# Shaping a minibinder for a bacterial N-glycosidase

This site on a bacterial N-glycosidase poses a common chemical problem: covering a mostly nonpolar helical surface while accommodating the charges and backbone groups around it. Leucine, valine, alanine and proline offer carbon surface to bury, whereas a nearby glutamate and arginine need water or polar partners. Our starting point is a helical minibinder of 78 residues.

Target sequence: MSRSSSQSERFLFFYRDASPFSQWYPASFELEGQQFTSAEQYMMYGKAQLFGDRDIAARILQADHPRQQKALGRQIQRFDDELWNREAKNIVYRGNHAKFTQNPELLLVLLATAGQTLVEASPTDRIWGIGLSEDDPRIHQRATWRGTNWLGEVLTQLREDLLSQV

Starting binder sequence: QSERQRRYKALLEMAEEVLKKIFEYLKEKGIKKEKKGRRLLEFLLEIAIRLFKKYGFPDEEVERAKKILEEMMKKMLQ

Folding the sequences together gives this model.
């Protein structure tokens, strides 16, 4: 059910790898027969798999840190922006579903945000975040955001899906 | 106090805080006493129990935490 514009929307802002909602937050989970150490690692692995780059996919699984995993993701052969943009939110959703449902402490944190829209206040990421830092007054209105908040959307939808299943 | 006891207390406080936040959400939505509201609180309890088990607490301590959280739920629903 979509939210109507007549309802007051409450935002919960998060930023940086210390936040449980960050793709870089350390979290162990299993998906597709593989072990992952962060949502970023799964995201980059899924990106490599999407484009059939088995060498990069294997190297992402072996890389110890999200910085290295992200850098490998930039080397994927036959990368296509249009295909990635179509599939990226689904891939990020799957990784975060495993991350949060397999780590009960994180699941409790996610569910506790009920009633709020999750928003990545990243001053530098205009796709996954809103392109604004937490201290910018423009963060408080969706109309003044400078990014699409795809990560916040994915996490908010994941929470709603989990709440609807009970 | 031991490191295990400190961890137990921290996990219990976290679970209690989350339960309170979900209860406030249910109250705002007007569904705190409806079937769905009760199922959501039970779902949270199950997650909290999984958390205590994940950290290796003995069954007796897990059951004690469960009873504390159940009493909290009972009071909130009154």
């Amino acid at each position: 059910m979509s939210r109507s514009s007549s309802q007051s929307e409450r935002f919960l802002f998060f930023y940086r790898d210390a936040s449980p909602f960050s793709q870089w937050y350390p979290a162990s989970f299993e998906l597709e027969g593989q072990q992952f150490t962060s949502a970023e690692q799964y995201m980059m692995y899924g990106k490599a798999q999407l484009f059939g780059d088995r060498d990069i996919a294997a190297r992402i699984l072996q890389a110890d840190h999200p910085r290295q995993q992200k850098a490998l993701g930039r080397q994927i052969q036959r990368f296509d922006d249009e295909l990635w943009n179509r599939e990226a939110k689904n891939i990020v959703y799957r990784g975060n579903h495993a991350k949060f449902t397999q780590n009960p402490e994180l699941l409790l944190v996610l569910l506790a945000t009920a009633g709020q829209t999750l928003v990545e206040a990243s001053p530098t990421d205009r796709i996954w975040g809103i392109g604004l830092s937490e201290d910018d007054p423009r963060i408080h209105q969706r109309a003044t955001w400078r990014g699409t908040n795809w990560l916040g959307e994915v996490l908010t939808q994941l929470r709603e899906d989990l709440l609807s299943q009970v | 106090q031991s490191e295990r006891q400190r961890r137990y207390k921290a996990l219990l406080e976290m679970a209690e805080e989350v339960l309170k936040k979900i209860f406030e959400y249910l109250k705002e939505k007007g569904i705190k006493k409806e079937k769905k509201g009760r199922r959501l609180l039970e779902f949270l309890l199950e997650i909290a129990i999984r958390l205590f088990k994940k950290y290796g607490f003995p069954d007796e301590e897990v059951e004690r935490a469960k009873k504390i959280l159940e009493e909290m739920m009972k009071k909130m629903l009154q």

All structures and binding effects here are computed, and confirming them would take experiments.

The binder's first helix lays V18 against target L108 and A112, and Y25 against target A114 and G115. Its second helix brings L40, F43, L44 and I47 to a surface formed by target P104, L107, L108, L111, L163 and V166. Salt bridges join binder E28 to target R10 and binder K54 to target E105. Each variant makes one or more replacements in the best binder so far, the incumbent, and is judged against it.

## Along the target's leucine-rich helix

With I47T, in the binder's second helix, predicted affinity stays about the same. Threonine meets target P104, L107 and L108 just as isoleucine does, while binder Y25 gains a contact with target L163 and binder K36 with target S164. Both side chains branch at the beta carbon, which may let the smaller, more polar one fill a similar role. The starting design remains the incumbent.

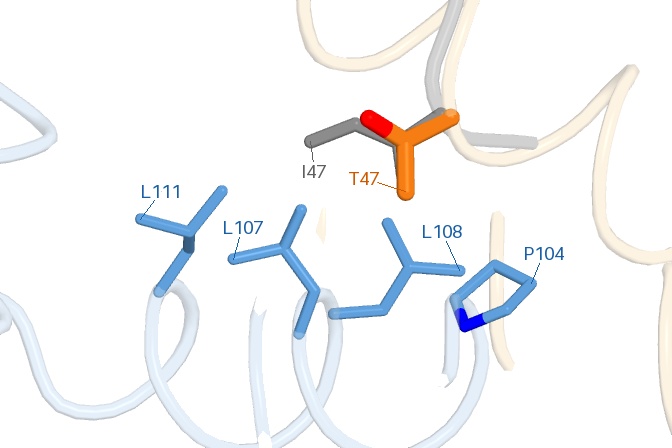
Binder replacement I47T, with the old side chain in gray, the new one in orange, and target P104, L107, L108 and L111 in blue. Throughout, dashed lines are the polar contacts of just the one model drawn; the text goes by what most predictions agree on, which may be fewer bonds.

The next variant carries M14F in the first helix, and computed binding goes up. Methionine lies against the charged target residue E105, whereas phenylalanine rests on target L108 and V109. A rigid aromatic ring plausibly covers these aliphatic side chains well, burying nonpolar surface that would otherwise face water. M14F is carried forward.

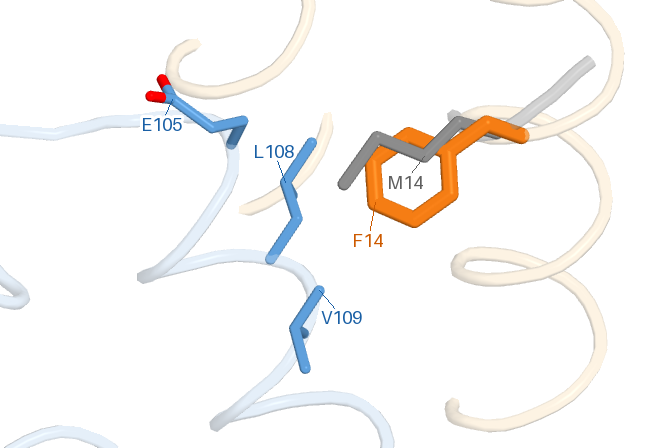
Binder replacement M14F beside target E105, L108 and V109.

Adding I22M+L51V makes the modelled interaction stronger. In the first helix, I22 sits against target L111, while M22 only grazes L111, A114 and L163. In the second, V51 keeps leucine's contacts with target P104 and E105. Binder K36 also regains the hydrogen bond to the target L163 backbone seen in the starting design. These shifts do not clearly explain the gain, and this variant alone cannot assign it to either replacement. Both join M14F in the incumbent.

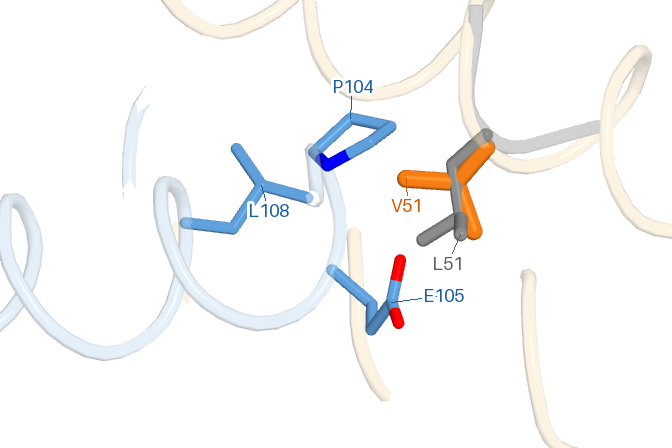
Binder replacement L51V beside target P104, E105 and L108.

On this new background, I47T leaves computed binding essentially level. Position 47 again keeps target P104, L107 and L108 as neighbours, and binder F43 adds a contact with L107. Threonine seems to fit, but nonpolar side chains offer its hydroxyl little reward. The incumbent keeps I47.

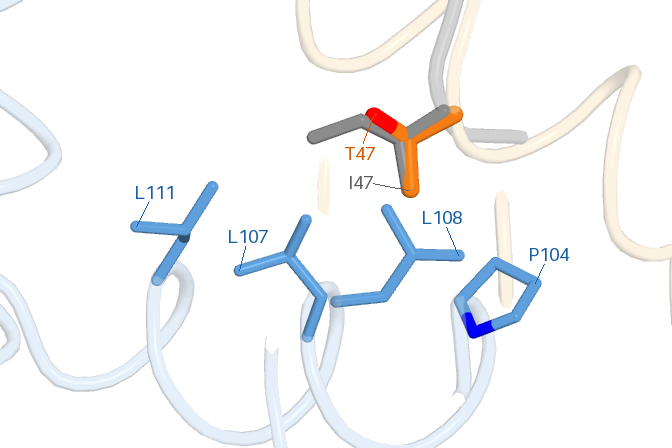
Binder replacement I47T among target P104, L107, L108 and L111.

## Around target L111 and the C-terminal segment

For L40I, in the second helix, predicted affinity hardly moves. Leucine reaches target L163 and V166, but its isomer reaches only V166. Meanwhile binder M22 settles more firmly against target L111, A114 and L163, so one side chain may be making up for what the other gives away. The replacement is not kept.

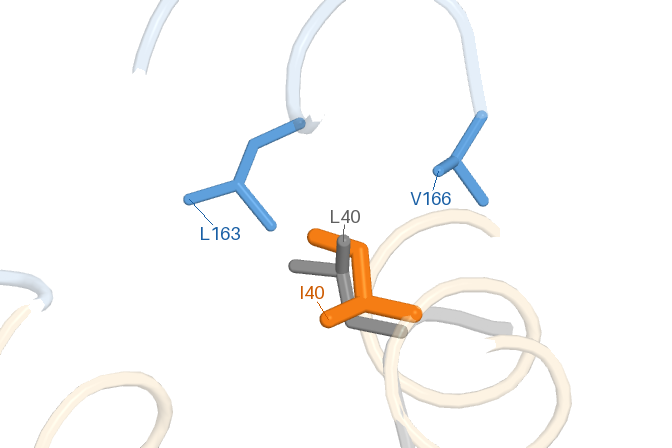
Binder replacement L40I with target L163 and V166.

The pair K33G+I47T is expected to bind about as well as the incumbent. Position 33 lies in a binder loop and has no lasting target contact as either lysine or glycine. T47 retains target P104, L107 and L108, while binder M22 closes on target L111 and binder F43 on L107. Added contacts evidently need not improve a prediction, and neither replacement is carried forward.

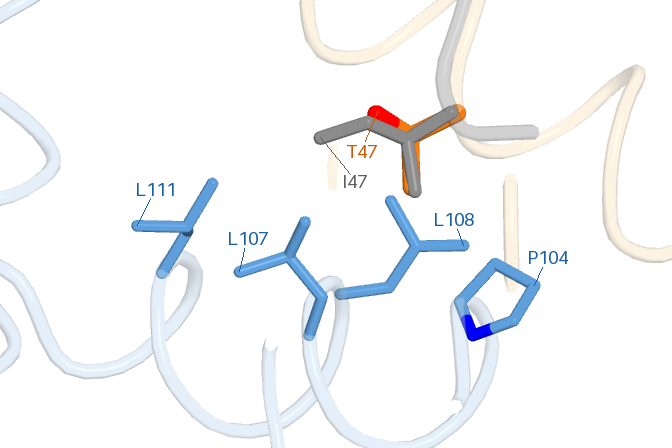
Binder replacement I47T facing target P104, L107, L108 and L111.

With M22R+K36Q, predicted affinity falls sharply. In the incumbent, M22 lightly touches target L111, A114 and L163, and K36 hydrogen-bonds to the L163 backbone. The variant cannot be placed reliably on the target, so its contacts are unknown. Arginine may bring a charge into a nonpolar space that cannot solvate it, and the shorter, neutral glutamine may fail to maintain the backbone bond. Either or both could be responsible, and the incumbent stands.

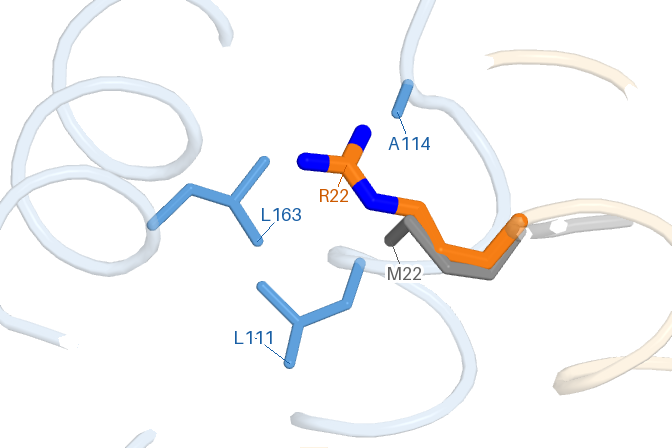
Binder replacement M22R near target L111, A114 and L163.

Y8W+F43Y produces no clear change in the modelled interaction. Position 8, in the first helix, makes no consistent target contact with either ring. At position 43, tyrosine lies against target L111 and V166 as phenylalanine does, suggesting that their shared ring supplies the useful surface. The pair is set aside.

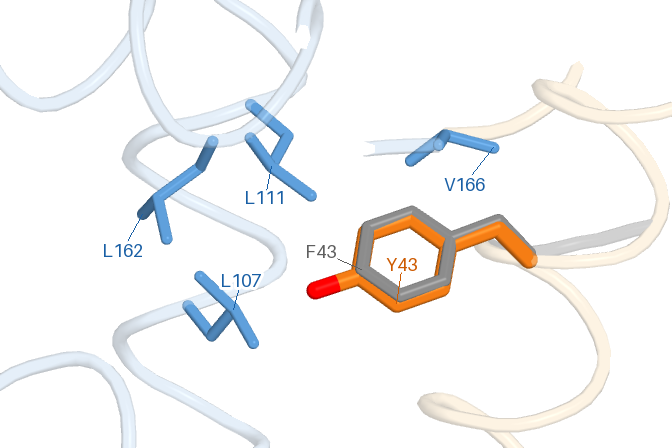
Binder replacement F43Y with target L107, L111, L162 and V166.

## At the target loop around A114

Y25T, in the first helix, is expected to be a weaker binder. Tyrosine spreads across target A114 and G115. Threonine still touches A114 and adds a hydrogen bond to its backbone, but loses G115. Such small residues leave the target backbone accessible to a flat ring, and the new bond probably fails to repay the lost coverage, since its partners must give up bonds to water. Y25 stays.

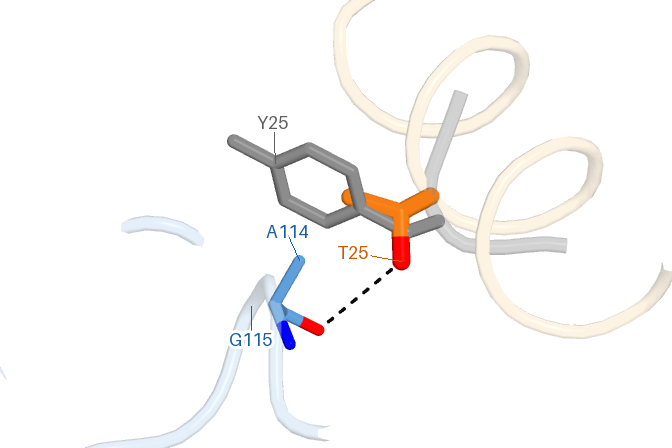
Binder replacement Y25T beside target A114 and G115.

One helical turn farther on, K29E leaves predicted affinity much as it was. Neither lysine nor glutamate engages the target steadily, which is probably why even a charge reversal passes unnoticed. The incumbent retains K29.

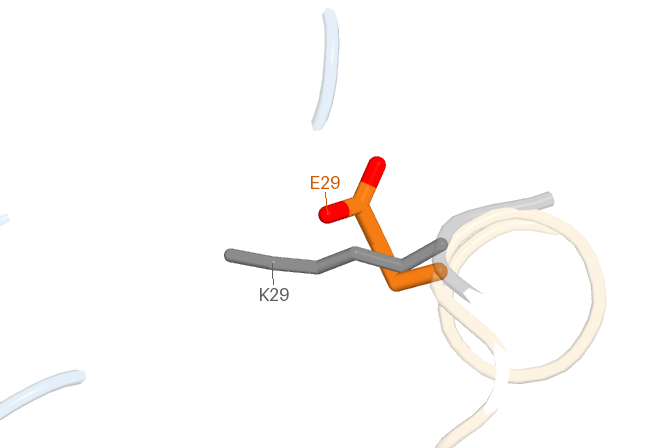
Binder replacement K29E, with no target residue near enough to be drawn.

Computed binding holds steady with K21L, also in the first helix. The incumbent's lysine only brushes target A112, and leucine does no more. A more hydrophobic side chain generally helps when it buries surface, and this one appears to bury little. It is not adopted.

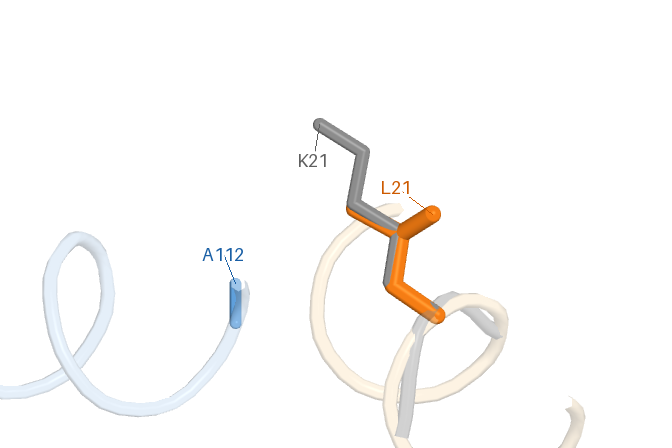
Binder replacement K21L near target A112.

## The contact face of the binder's second helix

When F43Y is made alone, the modelled interaction is about as strong as before. Contacts with target L111 and V166 persist. With Y8 unchanged, we can now infer more directly that the added hydroxyl is tolerated but contributes little. F43 remains.

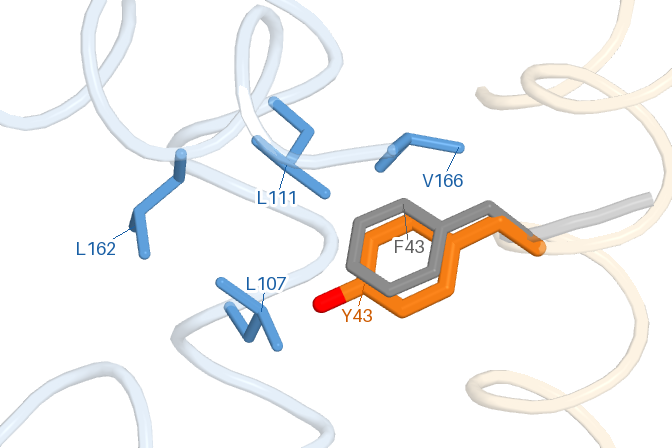
Binder replacement F43Y among target L107, L111, L162 and V166.

K29E+V51L gives roughly unchanged predicted affinity. Position 29 still lacks a regular target partner, and the restored leucine touches target P104 and E105 just as valine does. Because K29E alone also makes little difference, position 51 seems to accept either side chain. This points indirectly to I22M as the more important half of I22M+L51V, although it is never tested alone. The incumbent keeps K29 and V51.

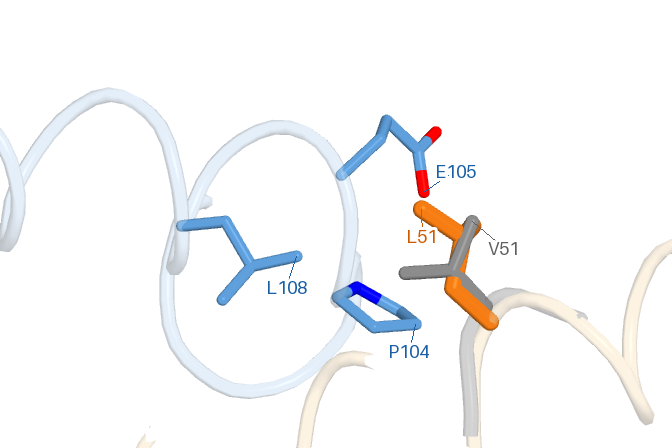
Binder replacement V51L beside target P104, E105 and L108.

## Outside the contact face

M73V, in the third helix, has no appreciable effect on computed binding. Neither side chain makes a stable target contact, so the change in size and branching apparently does not reach the interface. M73 is retained.

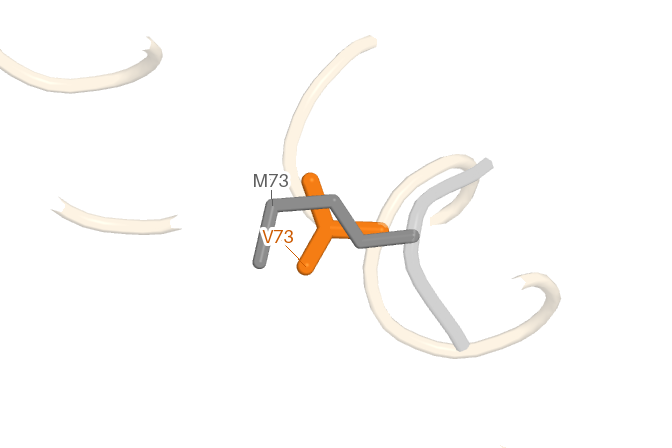
Binder replacement M73V, with no target residue close enough to show.

With Q5E, near the start of the first helix, predicted affinity is again about level. The amide becomes a similarly shaped carboxylate, but neither has a persistent target partner, and the new charge presumably stays in water. The incumbent is unchanged.

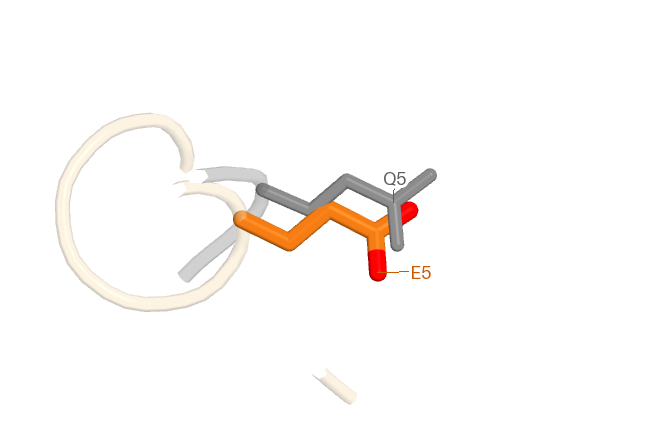
Binder replacement Q5E, with no target residue within drawing range.

## The interface as a whole

The best design overall carries M14F+I22M+L51V. It is expected to be a stronger binder than the starting design, and its interface is modelled with confidence.

Final binder sequence: QSERQRRYKALLEFAEEVLKKMFEYLKEKGIKKEKKGRRLLEFLLEIAIRVFKKYGFPDEEVERAKKILEEMMKKMLQ

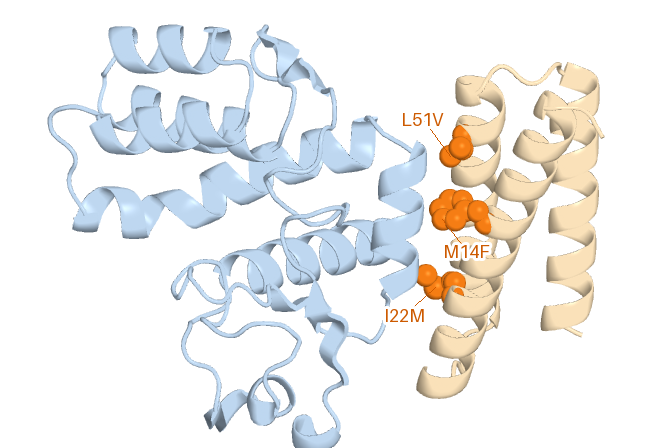
The whole final complex, with the target in pale blue, the binder in pale orange, and side chains that differ from the start as orange spheres.

The predictions favor a nonpolar binder face with aromatic rings at both ends of the first helix's contact patch: F14 on target L108 and V109, and Y25 across target A114 and G115. They also favor M22 together with V51, although leucine appears to serve about as well at 51. Binder V18, L40, F43, L44 and I47 complete the nonpolar face, with isoleucine tolerated at 40, tyrosine at 43 and threonine at 47.

Around that face, the model pairs an acidic binder E28 with target R10, and a basic binder K54 with target E105 and N103. The long basic side chains of binder K36, R39 and R50 reach the backbones of target L163, V166 and T101, respectively, though no variant isolates these polar contacts.

The predictions show little gain from the replacements tried at positions that scarcely meet the target. They argue against trading the ring at 25 for a small hydrogen-bonding side chain, and most strongly against combining a charged arginine at 22 with the loss of lysine at 36.